# Mutating a minibinder against a bacterial O-acetyl-ADP-ribose deacetylase

Target, O-acetyl-ADP-ribose deacetylase: MITVRKGDITREDTEAIVNAANTGLKGGGGVDGAIHRAAGPGVMDECRRIGRCPTGEAVITGSGRLRAKKIIHTVGPIWRGGGQHEPELLQSAYRNSFKLARENGIRSISFPAISTGVYGYPKKEAAGIAVRVGYEFEKDFDEIRFICFSDEDLKIYQEILNNR

Starting minibinder, 92 residues: DEFLKRALAVGERVKEKVNLDEDEKTLVEAIFPQLSQKLRKKEPNITFEEFDKKMEKYYKEVTKIAEKGLLKKYFSQSDPQSNKRLDKIVSL

Computed backbone of the complex, before any changes:
Amino acid sequence: MITVRKGDITREDTEAIVNAANTGLKGGGGVDGAIHRAAGPGVMDECRRIGRCPTGEAVITGSGRLRAKKIIHTVGPIWRGGGQHEPELLQSAYRNSFKLARENGIRSISFPAISTGVYGYPKKEAAGIAVRVGYEFEKDFDEIRFICFSDEDLKIYQEILNNR
Amino acid sequence: DEFLKRALAVGERVKEKVNLDEDEKTLVEAIFPQLSQKLRKKEPNITFEEFDKKMEKYYKEVTKIAEKGLLKKYFSQSDPQSNKRLDKIVSL
């Protein structure tokens, strides 16, 4: 079952949440910063041991103080106009997150928007990729949630899901 | 795209001016393509001369943010607040 809602991903009760990370796995602002603050320092210690996560790939850590049991860190592309394989890289970020979750026995997963902040990926196109990959993995999971930060994002995801 | 090339060059100037870590460099590389795109959407007939004048204002503002260590606070991969910050910069 694929659902969308506006909310705070750090409060999600799915078995895993996804973090929109940077390649250095060093934290930052936004969702990434909120996740590390809520989880506590153990997650950053794991990230340091992993070292890096290339764009389009995903890694898994524990969750510290979060309700979720695991964090999957993935890195989406910087949007540079669409001619630098950005759609394929964003698709890869979602696919590798789902694959890694499945490999770890995770049956419920919550995603933030990926690449649509300062990385600049156009919101409608990014949501389309997210939902399309969600349909690819729908049978592998009891629940796939897309957690939207704003009403604008929520409406975009709702429209895509309603036109299935 | 020549506008994108010009914007990326301005981003390189920020990275040369301020001692940034790798994550901050990545943010600068993401910021200037977005500033270019937003400016051109707002002013679709902008000349290269006018574009360069705007890019110089954006260089100064982003450099100030970087020197204060605020890039990571204001900009993130998936934060809508980043878009509001970029819109304020575009309006300079």

The site consisted mostly of target loops: a glycine-rich stretch at 21–30, a segment bearing Ile78, Trp79 and Arg80, and residues 113–120, including Val118 and Tyr119. The binder met them mainly with helix 2 and its loop at 75–79. All structures and binding outcomes here came from computation, not experiment. Each mutant was built from and compared with the best design so far, called the template.

## 1. Binder positions 33 and 65

With valine in place of Pro33 and leucine in place of Ile65, the mutant was predicted to bind far more strongly, and became the template. Pro33 had only grazed target Trp79, whereas valine packed against target Ile78 and Arg80. Binder Gln34 also gained a hydrogen bond to the backbone of target Tyr119. Removing proline may have steadied helix 2. Position 65 made no lasting contact, though its contribution could not be separated.

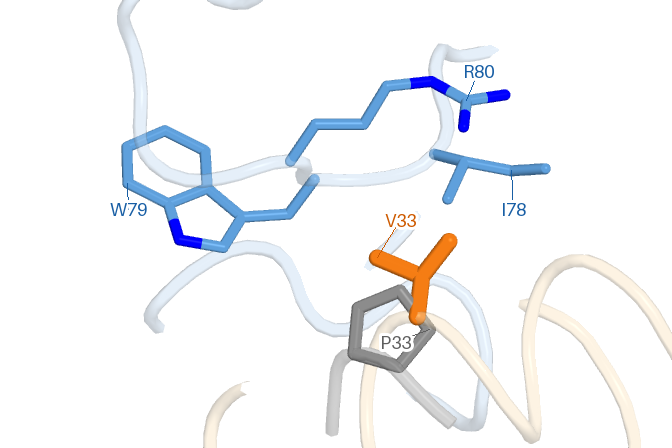
Valine (orange) in place of Pro33 (gray), with target Ile78, Trp79 and Arg80 (blue). Only one of the repeated predictions is pictured each time, with dashes for its possible hydrogen bonds; only those that persist from model to model count as bonds in the text.

## 2. Binder positions 34 and 79

Isoleucine in place of Gln34, with asparagine in place of Asp79, was expected to lose much affinity. No reliable pose emerged. Gln34 had hydrogen-bonded to the backbone of target Trp79 and Tyr119, which an isoleucine side chain cannot do. Asp79 had only brushed the target, but its lost charge may also have mattered.

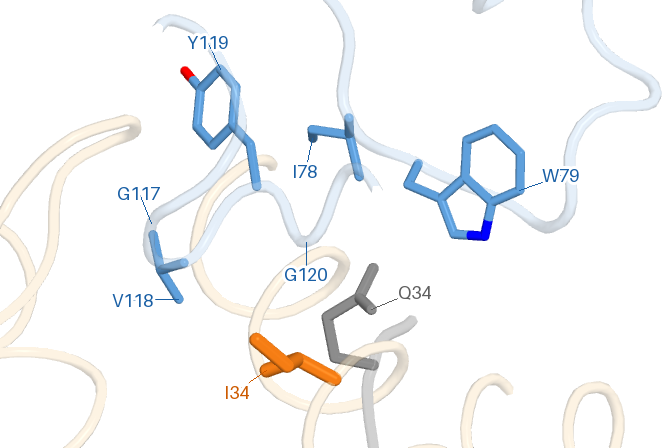
Isoleucine in place of Gln34, near target Trp79, Tyr119 and Gly120.

## 3. Binder positions 31 and 77

Introduced into the template, leucine in place of Ile31 and lysine in place of Gln77 produced a loss in predicted binding. Leucine reached target Val118, but binder Ala30 lost that contact. Lysine still touched target Ala20, Ala21 and Tyr119, yet lacked glutamine's backbone hydrogen bonds to target Thr116 and Gly117, suggesting a less well seated loop.

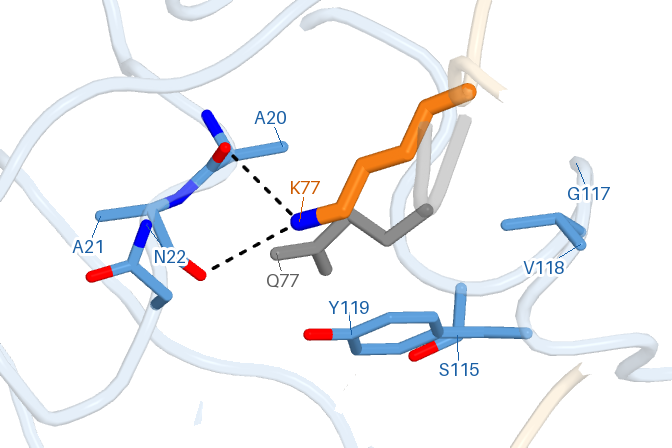
Lysine in place of Gln77, among target Ala20, Ala21, Gly117 and Tyr119.

## 4. Binder positions 29 and 30

The mutant with aspartate in place of Glu29 and leucine in place of Ala30 bound far less strongly in the model. Aspartate preserved the salt bridge to target Arg80. Alanine had nestled against target Ile78, Val118 and Tyr119; leucine lost Ile78, and the binder adopted a different pose, perhaps to accommodate the bulk.

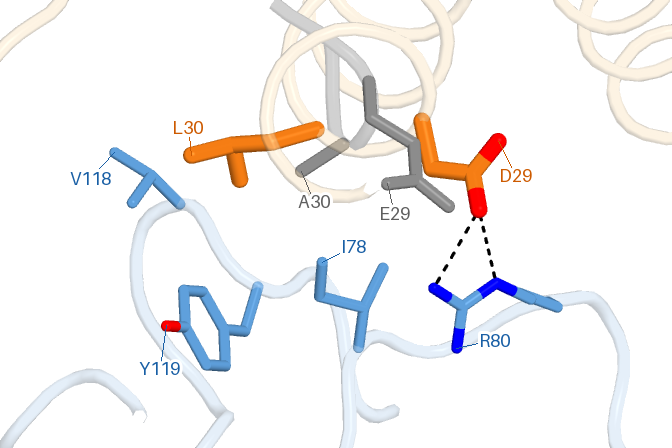
Aspartate in place of Glu29 and leucine in place of Ala30, with target Ile78, Arg80, Val118 and Tyr119.

## 5. Binder positions 77 and 82

Glutamate in place of Gln77, with leucine in place of Ser82, was predicted to lose affinity. Leucine kept serine's contacts with target Gly117 and Val118. Glutamate held only target Gly117, and binder Gln34 traded its bonds to target Trp79 and Tyr119 for one to Val118. Unlike glutamine, a charged glutamate side chain cannot donate hydrogen bonds to backbone carbonyls, a possible cause.

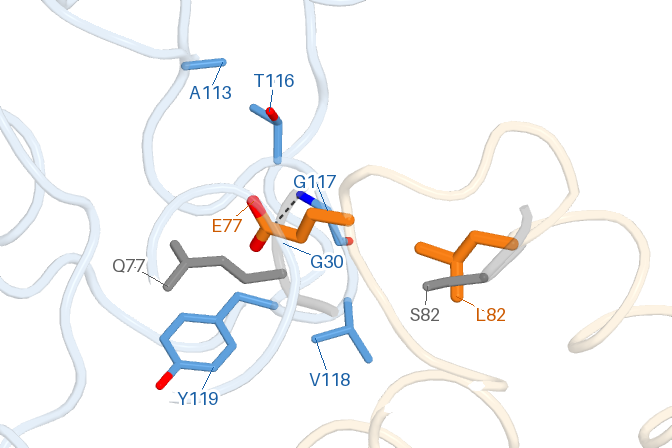
Glutamate in place of Gln77 and leucine in place of Ser82, near target Gly117 and Val118, with the old binder laid onto the new pose.

## 6. Binder positions 30 and 82

Phenylalanine in place of Ala30 and glycine in place of Ser82 produced a large loss in computed binding. The ring kept alanine's partners, but the pose shifted, separating binder Thr26 from target Tyr119 and binder Val33 from target Arg80. Glycine scarcely reached target Val118. Crowding at position 30 was again plausible, although glycine could also have loosened helix 5.

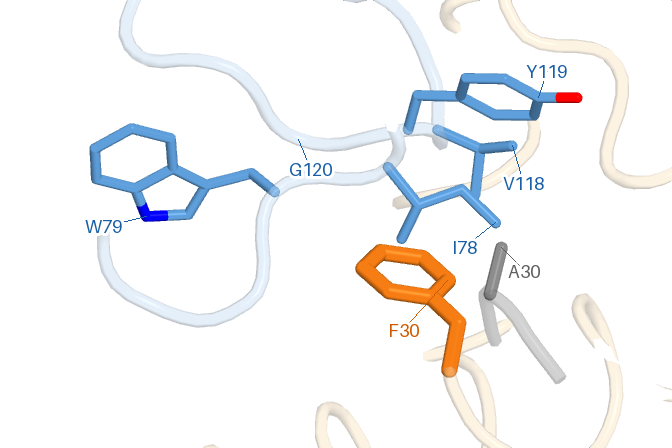
Phenylalanine in place of Ala30, against target Ile78, Val118 and Tyr119.

## 7. Binder positions 9 and 19

Carrying lysine in place of both Ala9 and Asn19, the mutant bound more strongly in the model and became the template. Neither position made lasting target contact before or after, so any effect was presumably indirect. Near position 19, binder Asp21 gained packing with target Lys26, while binder Glu22 hydrogen-bonded to target Thr23 and rested on Gly24.

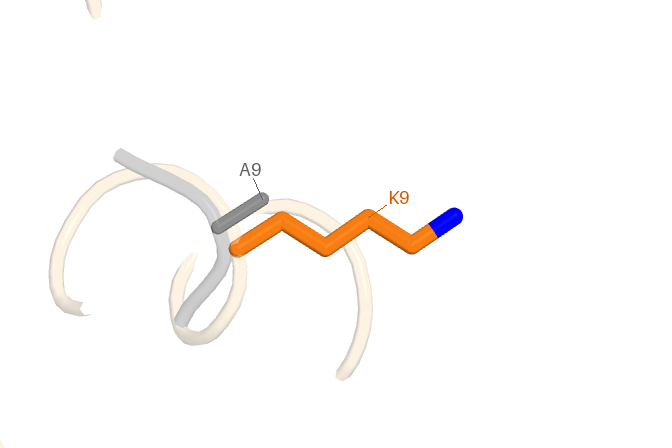
Lysine in place of Ala9, with no target residue close enough to draw.

## 8. Binder positions 75 and 79

Histidine in place of Phe75, with valine in place of Asp79, was expected to lose much affinity. Phenylalanine had packed on target Val118, which the more polar histidine only skimmed. Position 79 moved from target Gly30 to Thr116 and Gly117, and the recently gained contacts of binder Asp21 and Glu22 disappeared.

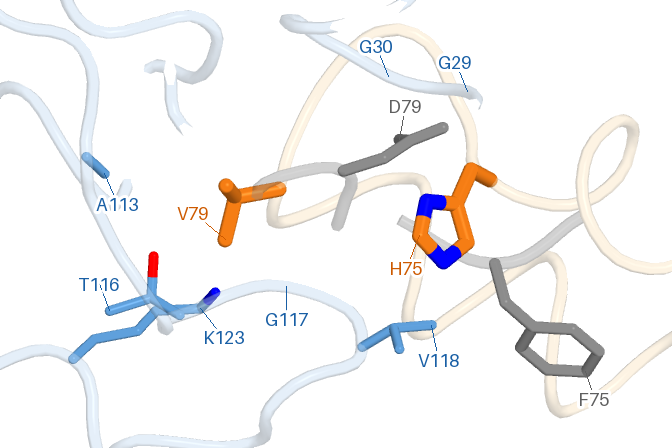
Histidine in place of Phe75 and valine in place of Asp79, near target Gly30, Thr116, Gly117 and Val118.

## 9. Binder positions 8 and 77

Glutamate in place of Leu8 and asparagine in place of Gln77 produced essentially no net change in predicted binding, and the template stayed. Glutamate formed a salt bridge with target Arg80, which leucine had hardly reached. Asparagine lost the bonds to target Ala21 and Ser115 but kept the backbone pairing with Thr116 and Gly117. Gains and losses may have cancelled.

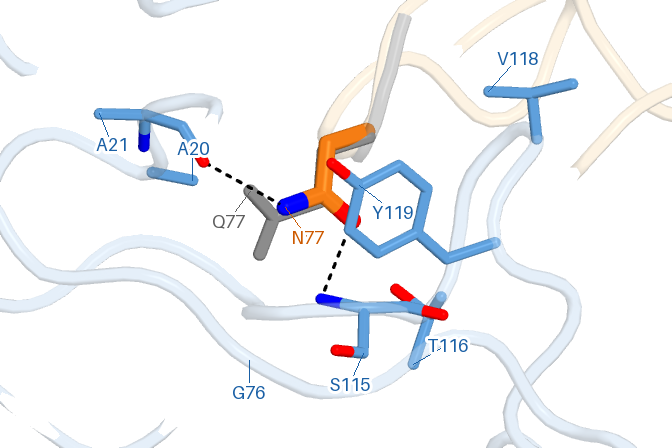
Asparagine in place of Gln77, near target Ala21, Ser115, Thr116 and Tyr119.

## 10. Binder positions 78 and 82

With tryptophan in place of both Ser78 and Ser82, the mutant was predicted to bind far less strongly. Ser78 had touched the target only lightly; tryptophan packed against target Gly30, Val31, Pro112 and Phe149. Position 82 kept its partners. Binder Asp21 and Glu22 lost contacts, however, suggesting that the rings were accommodated at the expense of fit elsewhere.

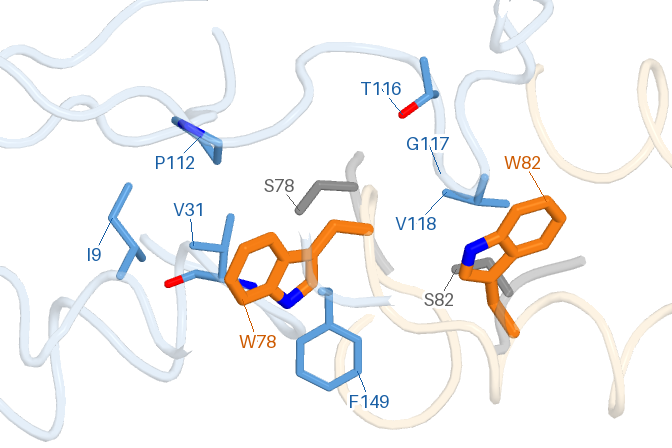
Tryptophan in place of Ser78 and Ser82, with target Val31, Pro112, Val118 and Phe149.

## 11. Binder positions 4 and 75

Glutamate in place of Leu4, with methionine in place of Phe75, suffered a large drop in expected affinity. Previously without lasting contact, position 4 formed a salt bridge with target Arg80, and methionine still packed on target Val118. Binder Glu22 lost its hold on target Thr23, Gly24 and Arg52. The local contacts did not explain the drop.

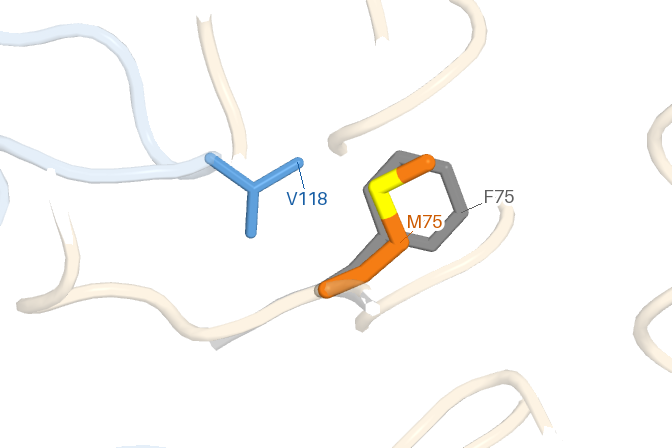
Methionine in place of Phe75, beside target Val118.

## 12. Binder positions 4 and 33

Methionine in place of Leu4 and proline in place of Val33 produced a large loss in modelled binding. Methionine reached target Arg80, but proline gave up valine's contact with target Ile78, and binder Asp21 and Glu22 again lost contacts. Proline lacks the backbone NH that a helix uses, and this reversal supported valine's role in the first mutant without isolating it.

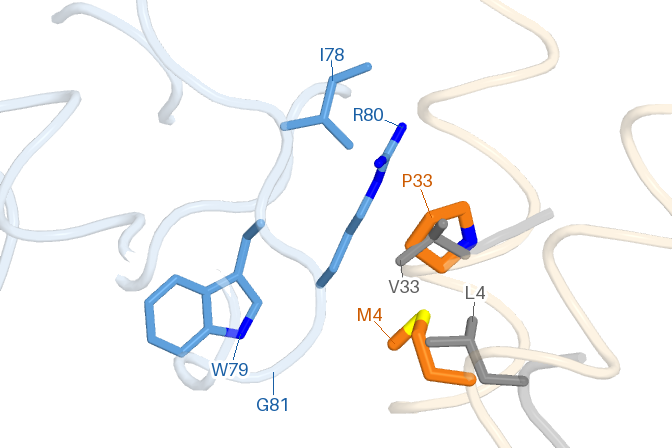
Methionine in place of Leu4 and proline in place of Val33, near target Ile78 and Arg80.

## 13. Binder positions 37 and 77

The mutant with arginine in place of Gln37 and serine in place of Gln77 was predicted to bind more strongly, and became the template. Position 37 exchanged a hydrogen bond to target Arg80's backbone for packing on Trp79. Serine made fewer contacts than glutamine but retained the backbone bond to target Gly117 and packing on Tyr119. Binder Ser78 now bonded to target Ala113, and binder Ile31 packed on target Val118, so the loop may have settled more favorably.

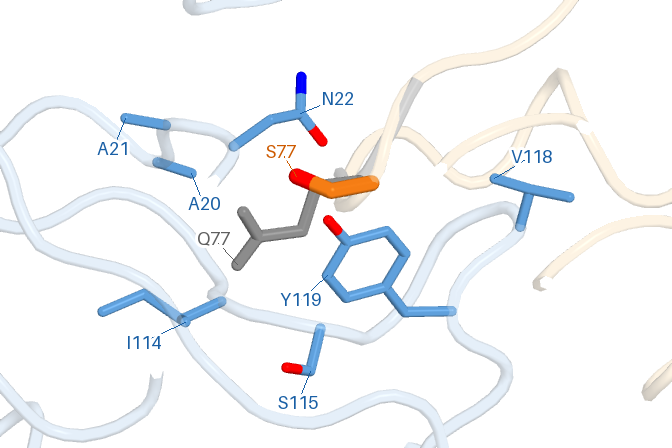
Serine in place of Gln77, near target Ala20, Ser115 and Tyr119.

## 14. Binder positions 30 and 77

Histidine in place of Ala30, with methionine in place of Ser77, was expected to lose much affinity. The mutant had no dependable pose in which to examine contacts. Histidine may have crowded alanine's niche against target Ile78, Val118 and Tyr119, while methionine brought a nonpolar side chain among polar backbone groups.

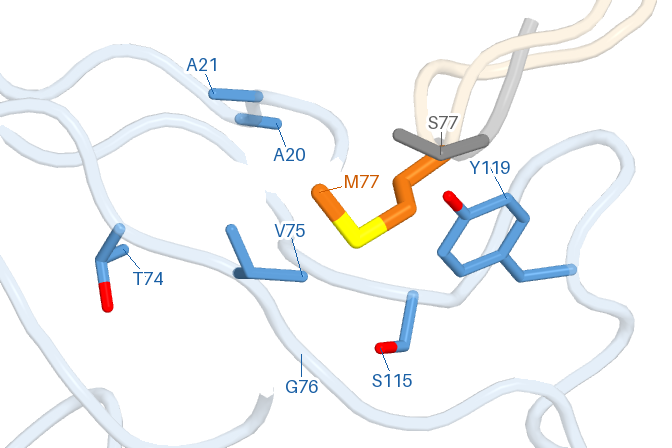
Methionine in place of Ser77, near target Ala20, Ala21, Ser115 and Tyr119.

## 15. Binder positions 22 and 72

Arginine in place of Glu22 and glycine in place of Lys72 produced a large loss in predicted binding. The salt bridge with target Arg52 became a probably repulsive pairing of positive charges. Lys72 had bonded to target Gly27 and lain across Gly27 and Gly28; glycine offered only a backbone bond to target Gly29. Neighboring contacts of binder Asp21 and Asp23 were lost too.

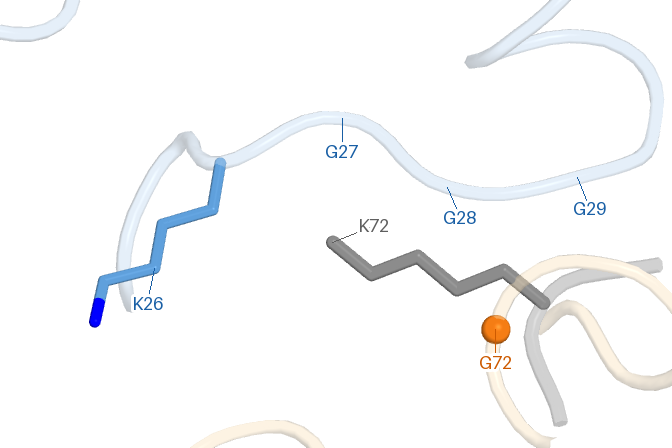
Glycine in place of Lys72, beside target Gly27, Gly28 and Gly29.

## 16. Binder positions 22 and 82

With leucine in place of Glu22 and histidine in place of Ser82, the mutant bound about as strongly in the model, and the template stayed. Leucine kept the packing on target Gly24 without the Arg52 salt bridge, which thus seemed dispensable. Histidine left target Gly117 and Val118 and merely brushed Gly30. New packing by binder Asp79 and Pro80 may have compensated.

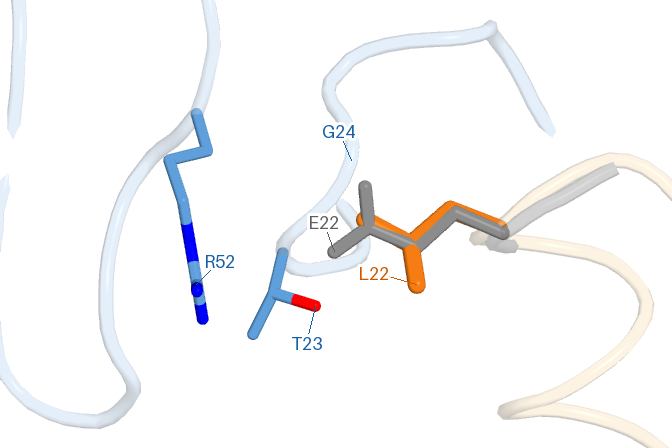
Leucine in place of Glu22, with target Thr23, Gly24 and Arg52.

## 17. Binder positions 78 and 79

Tyrosine in place of Ser78, with glutamine in place of Asp79, was predicted to lose much affinity. Serine's hydrogen bonds to target Ala113, Ser115 and Thr116 gave way to ring packing on Gly30 and Phe149, while position 79 moved from target Gly30 to Lys123. Binder residues 21–23 also shed contacts. As with tryptophan, a ring at 78 may have disturbed the overall fit.

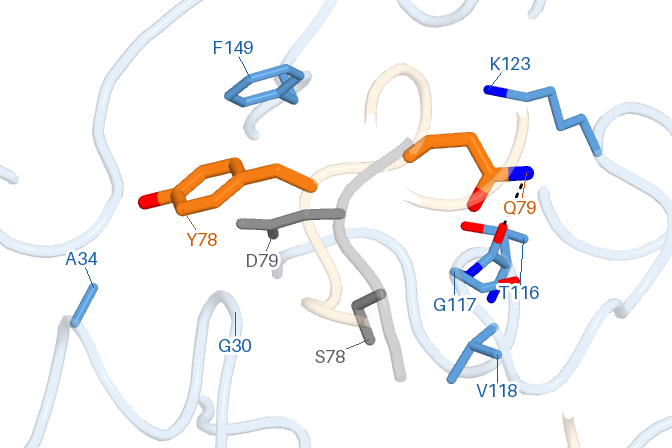
Tyrosine in place of Ser78 and glutamine in place of Asp79, near target Gly30, Lys123 and Phe149, with the old binder laid onto the new pose.

## The resulting design

The best design was mutant 13, which carried Lys9, Lys19, Val33, Arg37, Leu65 and Ser77. Its interface was modelled with confidence, and its predicted binding was far stronger than that of the starting design.

Final sequence: DEFLKRALKVGERVKEKVKLDEDEKTLVEAIFVQLSRKLRKKEPNITFEEFDKKMEKYYKEVTKLAEKGLLKKYFSSSDPQSNKRLDKIVSL

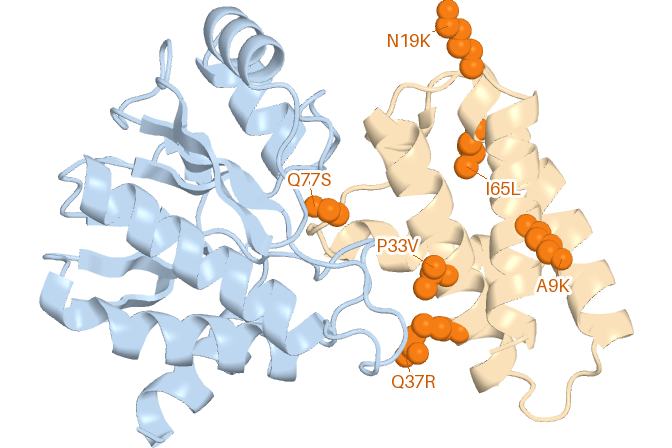
The final complex, with the target pale blue, the binder pale orange and side chains differing from the start as orange spheres.

## What this target favored

Mutations came in pairs, so these preferences remain inferences. On binder helix 2, the predictions favored a small alanine at 30 against target Ile78, Val118 and Tyr119, valine at 33 against target Ile78 and Arg80, and glutamine at 34 to hydrogen-bond with the target backbone. Arginine at 37 fitted against target Trp79.

In the binder loop, they favored phenylalanine at 75 on target Val118, a neutral polar residue at 77 that preserved the backbone pairing with target Gly117, serine at 78 and aspartate at 79. Binder residues 21–23 and Lys72 held the target's glycine-rich stretch, and losing contacts at 21–23 repeatedly accompanied weaker predicted binding.

The predictions disfavored bulk at 30 and 78, proline at 33, charge or methionine at 77, and a positive charge at 22 facing target Arg52. Added salt bridges and larger side chains did not by themselves signal improvement; the favored designs kept both the helix and the loop closely seated.